The target is large ribosomal subunit protein bL12 from Malacoplasma penetrans.

Target sequence: MAKLSAKDIIDSLKEMSMLEIKDLIEAIETEFGVSAAAPVAVAAAPAGGAAAPSEVTVTLKDVGGNKVAVIKVVREITGLGLMEAKALVDNAPSKVKEGVKLADAENMKKQFAEAGATVEW

Starting binder: SEYMMMAAVEAAVRALGIIGMLGTADDVREARDIFISKVRNSDQSDEMKDLLIDDLNMGAARTIRRMQ

A model of the two together, with the target as the first chain:
Amino acid sequence: MAKLSAKDIIDSLKEMSMLEIKDLIEAIETEFGVSAAAPVAVAAAPAGGAAAPSEVTVTLKDVGGNKVAVIKVVREITGLGLMEAKALVDNAPSKVKEGVKLADAENMKKQFAEAGATVEW
Amino acid sequence: SEYMMMAAVEAAVRALGIIGMLGTADDVREARDIFISKVRNSDQSDEMKDLLIDDLNMGAARTIRRMQ
């Protein structure tokens, strides 16, 4: 049996459904006892330190009617994976980011407002 | 279901990372495009497809950056 190359893997992926691919990756991770998954929420909940005097914690107050757009904004601002960002939006009101400078918080407010969401600090 | 598809796409992003370890940036882009095609052919809403495709593009970009 020849060793698998990147091209061999890619050719196989063409024939697999997304669910089959999910099952494959999960099986690989289980077999080797490691997770290749993104470090889920490890940094997303840095409830670390209170903000400095001029820094605030931005909280997602109201998601509005376009959840997808809000999820994209959360991902852009926080760098979270898709599932983590969706959970944050689904669990609103939720903290988006702590230790945010006021100027940045105003920019975030604008970004969220463009998606139809309301934030507070 | 949305959750199963989201989990599948996150697994696909991990596969892009593995492919990047085995091949080239072009291999990563080819796999990304395969995954995007599968998402486009799914029964998900257009809004969910946009989220999933964006996630795939971001994942591929991260992998390609690490390879440099």

All structures and effects on binding described here are computed predictions, not laboratory measurements.

## Step 1: Met4Trp, Glu30Ile, Leu52Tyr, Asp55Lys

Each step alters the parent, the best binder so far. Initially, its Met4 touches target Leu19, Leu52 grazes target Leu82, and Glu30 and Asp55 form salt bridges with target Lys14 and Arg75, respectively. The binder carrying these four swaps is predicted to underperform the parent, which stays. No reliable pose emerges, though sacrificing both bridges is a plausible cause.

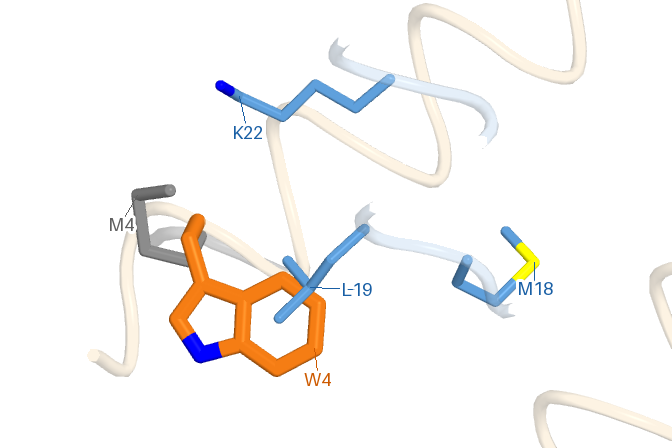
Met4Trp overlaid on the parent's pose near target Met18, Leu19 and Lys22, with the old side chain gray, the new orange and target residues blue. Each close-up shows one of several predicted models, with close polar atoms joined by dashes; the discussion ignores those that don't recur across predictions.

## Step 2: Tyr3Asp, Ala7Glu

In the binder's first helix, Tyr3 has no steady partner and Ala7 touches target Lys22. This pair is flagged as probably tighter and is kept. Asp3 bridges to target Lys67 and Lys86, while Glu7 bridges to Lys22 and touches Met83. Pairing acids with these lysines likely outweighs repulsion between Asp3 and target Asp90.

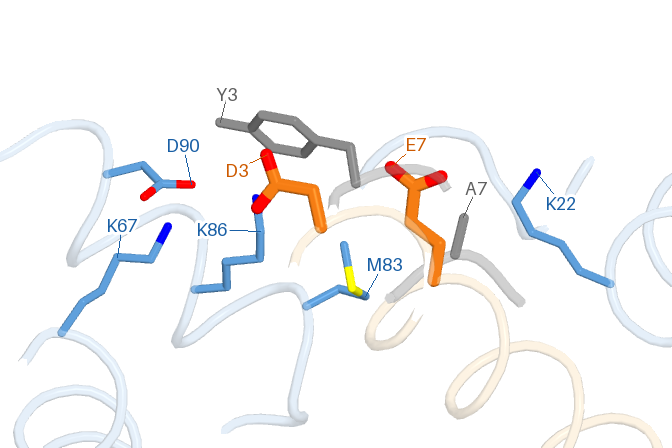
Tyr3Asp and Ala7Glu with target Lys22, Lys67, Met83, Lys86 and Asp90.

## Step 3: Met58Arg

Met58, in the binder's third helix, grazes target Arg75. The swap seems favorable to predicted binding and carries forward. Arg58 lies against Arg75. Arginines can stack despite their like charges, but the contacts do not clearly explain the gain.

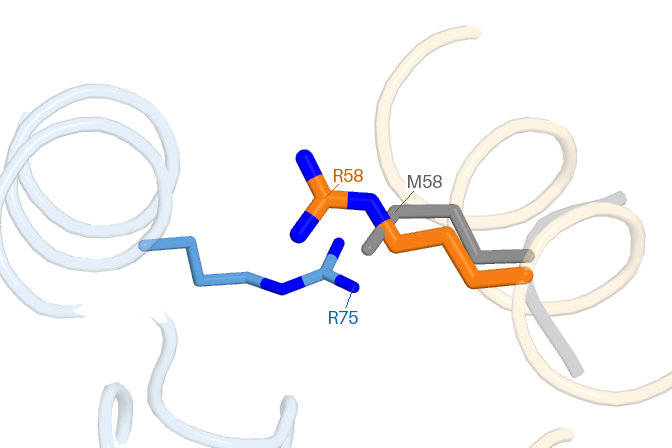
Met58Arg beside target Arg75.

## Step 4: Leu51Phe

Binder Leu51 nestles among target Val68, Ile71, Lys72 and Leu82. The swap pushes predicted binding downward and is dropped. Phe51 trades Val68 for target Arg75, and binder Glu10 and Glu47 lose contacts, suggesting that the ring is too bulky here.

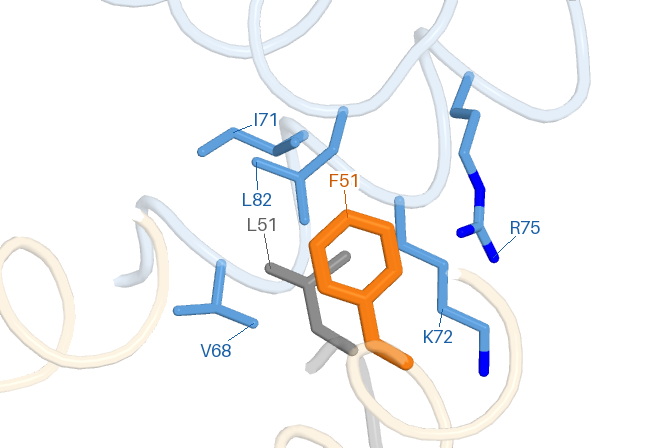
Leu51Phe among target Val68, Ile71, Lys72, Arg75 and Leu82.

## Step 5: Met6Val, Leu22Ile

Binder Met6 rests against target Ile71, Leu82 and Lys86, while Leu22 brushes target Ala6 and Ile9. This variant is predicted to underperform the parent and is set aside. Val6 trades Ile71 for target Met83, Ile22 settles on Ala6, and binder Glu2 takes over Asp3's bridge to target Lys67. Valine may lack the reach, though either swap could be responsible.

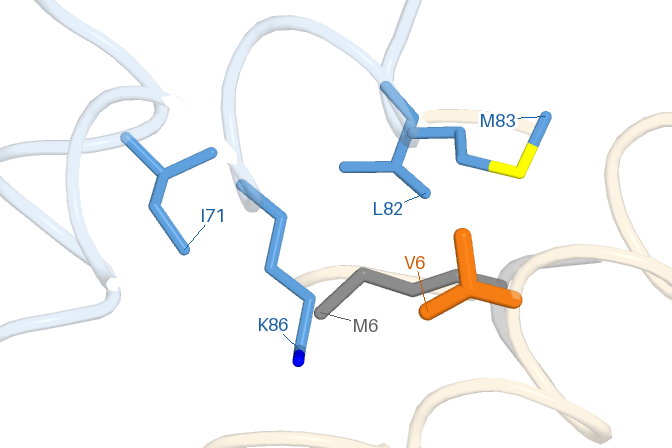
Met6Val with target Ile71, Leu82, Met83 and Lys86.

## Step 6: Gly17Met, Asp55Glu

Binder Gly17 has no steady contact, while Asp55 bridges to target Arg75 and touches Leu82. The prediction flags this pair as probably tighter, making it the parent. Met17 reaches target Ala37. Glu55 keeps the bridge and hydrogen-bonds to Leu82's backbone. Added reach at either position may explain the gain.

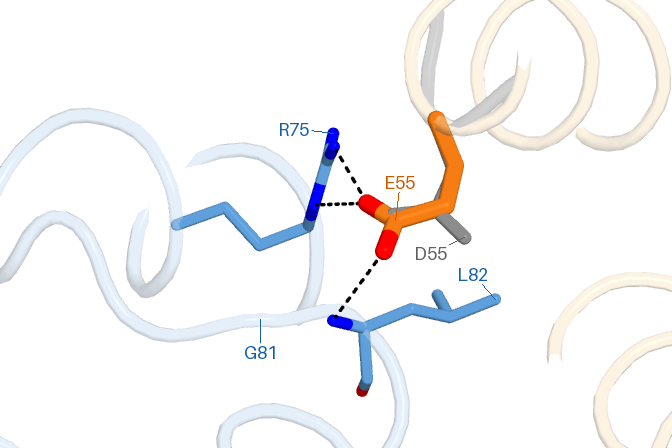
Asp55Glu with target Arg75, Gly81 and Leu82.

## Step 7: Ala11Met, Asp27Val

Binder Ala11 sits against target Lys22 and Ile25. Asp27, in the second helix, touches target Ala6 and Ile10 and bridges to Lys7. Together the swaps seem unfavorable to modelled binding and are discarded. Met11 retains only Lys22, and Val27 only Ala6. Crowding by methionine and the lost bridge are both plausible costs.

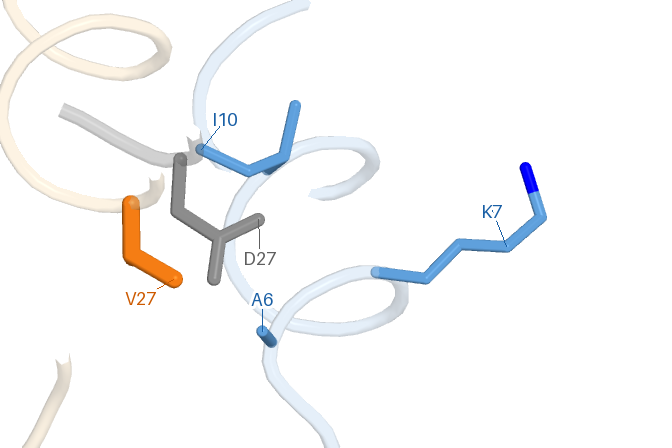
Asp27Val with target Ala6, Lys7 and Ile10.

## Step 8: Glu47Gly

Binder Glu47 hydrogen-bonds to target Asn66 and touches Val68 and Ala69. The swap pushes predicted binding downward, so the parent stays. Gly47 merely grazes Val68. Removing the side chain probably costs those contacts, and glycine may also loosen the third helix.

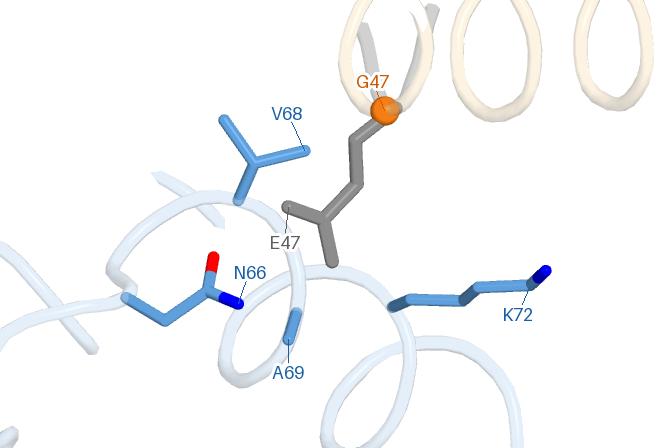
Glu47Gly with target Asn66, Val68, Ala69 and Lys72.

## Step 9: Asp3Tyr, Glu47Asp

Binder Asp3 bridges to target Lys67 and Lys86, and Glu47 meets target Asn66, Val68 and Ala69. This variant is predicted to fall far short of the parent and is dropped. Tyr3 touches only target Met83, while Asp47 keeps Asn66 and Val68. The lost lysine bridges are the likelier cause, though neither swap is isolated.

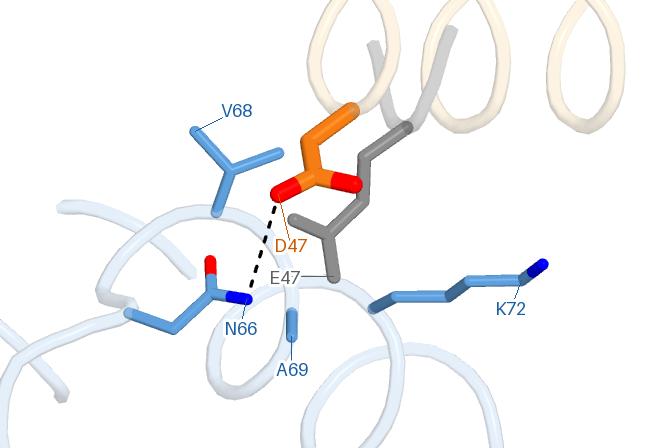
Glu47Asp with target Asn66, Val68, Ala69 and Lys72.

## Step 10: Leu22Met, Leu52Glu

Binder Leu22 brushes target Ala6 and Ile9, and Leu52 grazes target Leu82. The pair is flagged as probably far looser in the model and is rejected. Met22 rests on Ile9, Glu52 still hardly meets the target, and binder Asp3 and Met6 lose contacts. A charge at position 52 may disturb the binder's own packing.

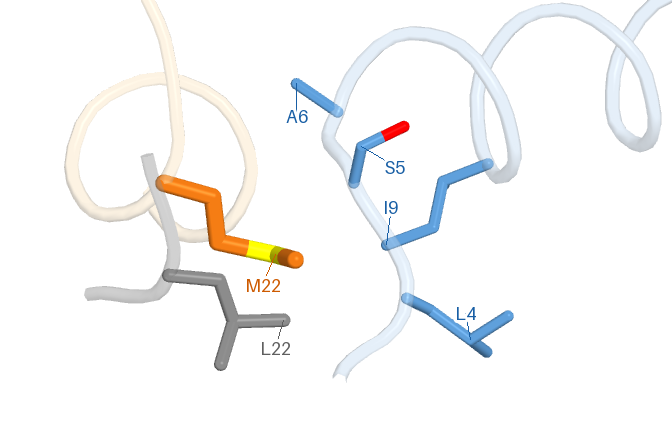
Leu22Met with target Leu4, Ser5, Ala6 and Ile9.

## Step 11: Asp54Phe

Binder Asp54 bridges to target Arg75. The swap seems strongly unfavorable to predicted binding and is not kept. Phe54 lies against target Glu76 instead, and binder Asp3 and Met6 again lose contacts. This lone swap suggests that an acid facing Arg75 matters greatly.

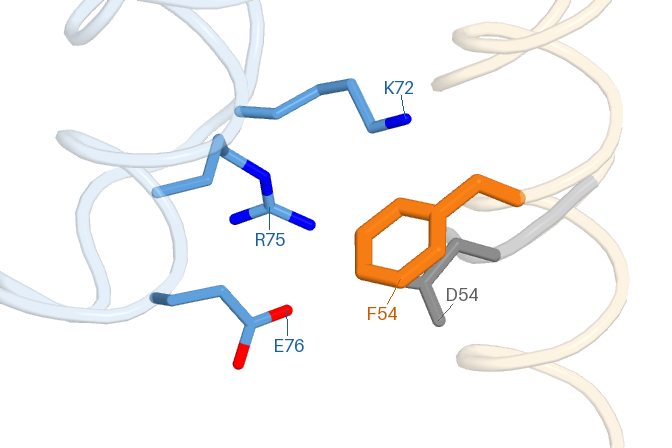
Asp54Phe with target Lys72, Arg75 and Glu76.

## Step 12: Glu10Ser, Glu47Asp

Binder Glu10 touches target Met83, and Glu47 meets target Asn66, Val68 and Ala69. The pair pushes predicted binding upward and joins the parent. Ser10 keeps Met83, while Asp47 forms a salt bridge and a backbone hydrogen bond with target Lys72. That pairing may help, but it was absent in step 9, so Asp47's contribution appears to depend on the surrounding sequence.

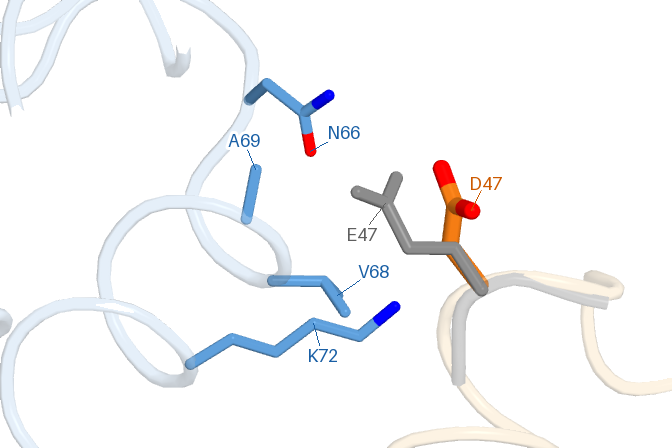
Glu47Asp near target Asn66, Val68, Ala69 and Lys72.

## Step 13: Glu2Gln, Phe35Leu

Binder Glu2 grazes target Val68, and Phe35 rests on target Leu13 and Ile21. This variant roughly matches the parent in predicted binding, so the parent stays. Gln2 remains peripheral, and Leu35 only brushes target Met18 and Ile21. Binder Ile34 picks up Leu13, perhaps compensating.

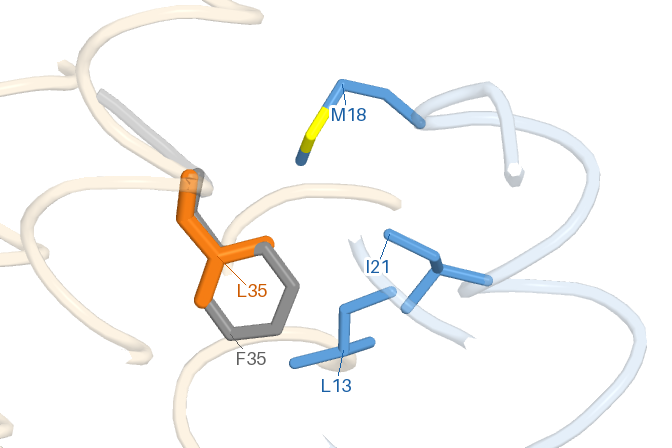
Phe35Leu with target Leu13, Met18 and Ile21.

## Step 14: Asp3Pro, Met6Arg, Ala12Met, Leu51Val

Binder Asp3 holds target Lys67 and Lys86, Met6 and Leu51 share target Ile71 and Leu82, and Ala12 grazes target Met18 and Ile21. The prediction flags this set as probably far looser, and it is discarded. The pose shifts: Met12 presses on Met18 and Ile21, but Pro3, Arg6 and Val51 have no steady partners. Several anchors probably fail together.

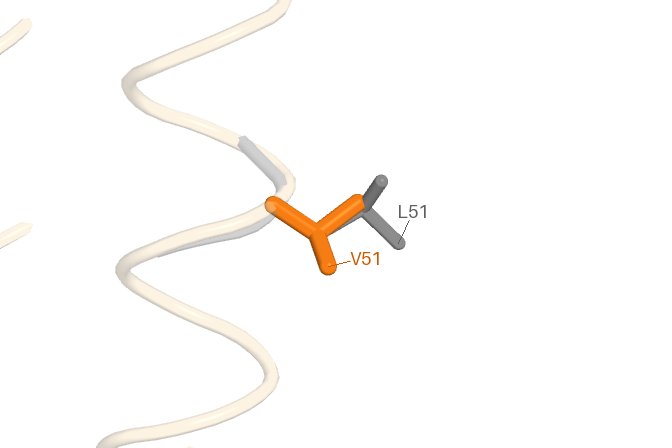
Leu51Val with the old binder overlaid on the new pose and no target residue close enough to draw.

## Step 15: Met4Ile, Ala25Glu, Phe35Tyr, Ala60Ser

Binder Met4 touches target Leu19 and Phe35 touches target Leu13 and Ile21, while neither alanine has a steady contact. The set seems favorable to predicted binding and carries forward. Tyr35 keeps the ring's contacts and hydrogen-bonds to Leu13's backbone. Ile4 only skims the target, and Glu25 and Ser60 remain unengaged. The new bond is an attractive explanation, but tyrosine is not tested alone.

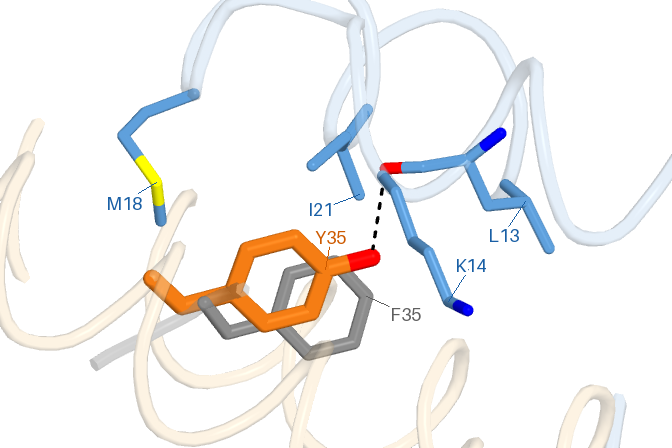
Phe35Tyr with target Leu13, Lys14, Met18 and Ile21.

## Step 16: Ile34Thr, Asp47Arg

Binder Ile34 lies along target Lys14, and Asp47 bridges to target Lys72. The pair pushes predicted binding sharply downward and is dropped. Thr34 scarcely reaches Lys14, and Arg47 turns to target Asn66 and Val68. Charge reversal beside Lys72 and thinner packing could both contribute.

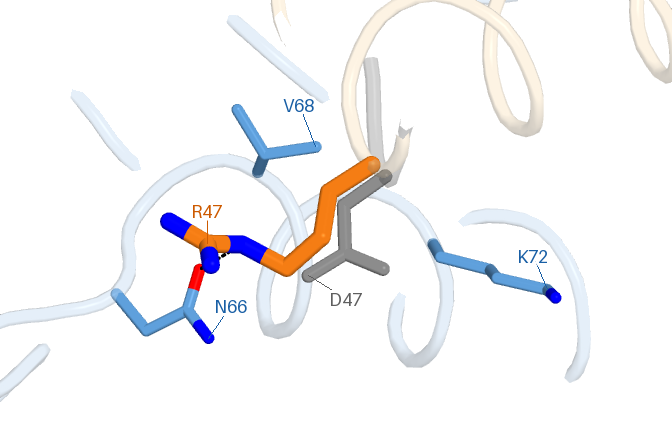
Asp47Arg with target Asn66, Val68 and Lys72.

## Step 17: Glu7Met, Leu22Gln

Binder Glu7 bridges to target Lys22 and touches Met83, while Leu22 now covers target Ala6, Ile9 and Ile10. This variant is expected to underperform the parent, which stays. Met7 keeps both neighbors without the bridge, and Gln22 loses Ile9. The cost may come from removing a useful charge, putting a polar group on a nonpolar patch, or both.

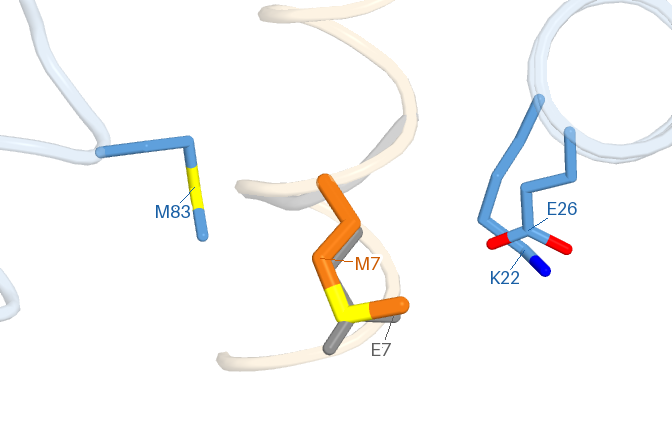
Glu7Met with target Lys22, Glu26 and Met83.

## Step 18: Glu7Trp, Ala8Tyr, Ala11Ile, Glu55Phe

Binder Glu7 and Glu55 bridge to target Lys22 and Arg75, respectively, and both alanines fit against the target helix bearing Lys22. The set is flagged as probably far looser in the model and is rejected. Both bridges vanish, Tyr8 loses target Lys22, and Ile11 loses target Ile25. Bulk appears a poor substitute for charge pairing and close fit.

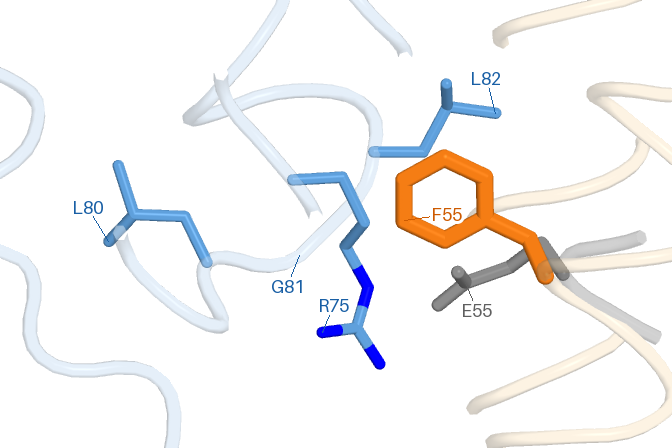
Glu55Phe with target Arg75, Leu80, Gly81 and Leu82.

## Step 19: Glu7Asp, Ser10Tyr, Ile18Leu, Lys38Val

Binder Glu7 bridges to target Lys22, Ser10 touches target Met83, Ile18 grazes target Leu13 and Ile25, and Lys38 hydrogen-bonds to target Met16's backbone. The set seems strongly unfavorable to predicted binding and is dropped. Tyr10 keeps Met83 and Leu18 settles on Leu13, but Asp7 loses the bridge and Val38 the hydrogen bond. Aspartate may be too short, and valine has no side-chain donor.

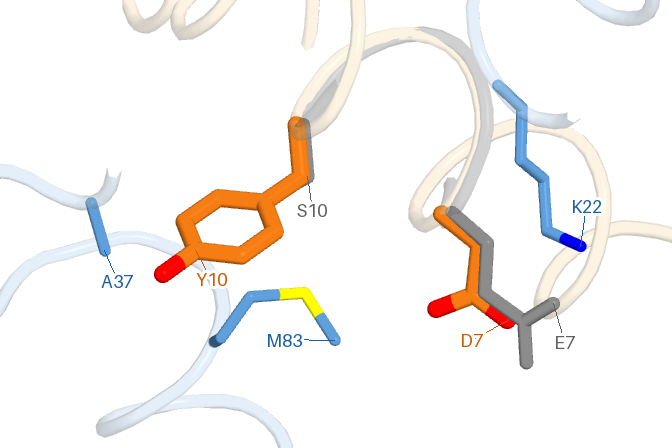
Glu7Asp and Ser10Tyr with target Lys22, Ala37 and Met83.

## What the target wants

The best design comes from step 15 and is predicted to bind far better than the start, with a confidently modelled interface. It carries Tyr3Asp, Met4Ile, Ala7Glu, Glu10Ser, Gly17Met, Ala25Glu, Phe35Tyr, Glu47Asp, Asp55Glu, Met58Arg and Ala60Ser.

Final binder: SEDIMMEAVSAAVRALMIIGMLGTEDDVREARDIYISKVRNSDQSDDMKDLLIDELNRGSARTIRRMQ

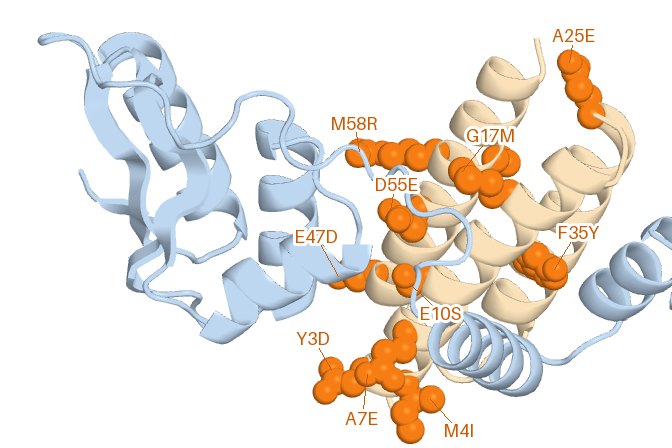
The final complex, with the target pale blue, the binder pale orange and side chains that differ from the start as orange spheres.

The predictions favor binder acids facing the target's basic residues: Asp3 with Lys67 and Lys86, Glu7 with Lys22, Asp27 and Glu30 with Lys14, Asp47 with Lys72, and Asp54 and Glu55 with Arg75. Positive residues have places too, as binder Arg14 pairs with target Glu29, and Arg58 is favored over methionine even beside target Arg75.

For the nonpolar patches, they favor side chains sized to fit: binder Met6 and Leu51 against target Ile71 and Leu82, binder Ile19 and Leu22 around target Ile10, and small residues at binder positions 8 and 11. Binder Tyr35 and Lys38 supply hydrogen bonds to the target backbone at Leu13 and Met16.

They disfavor removing or reversing the paired acids, and adding bulk where the fit is already close. The evidence is cleanest at binder positions 47, 51, 54 and 58, each changed alone; elsewhere, these preferences are inferred from contacts and grouped swaps.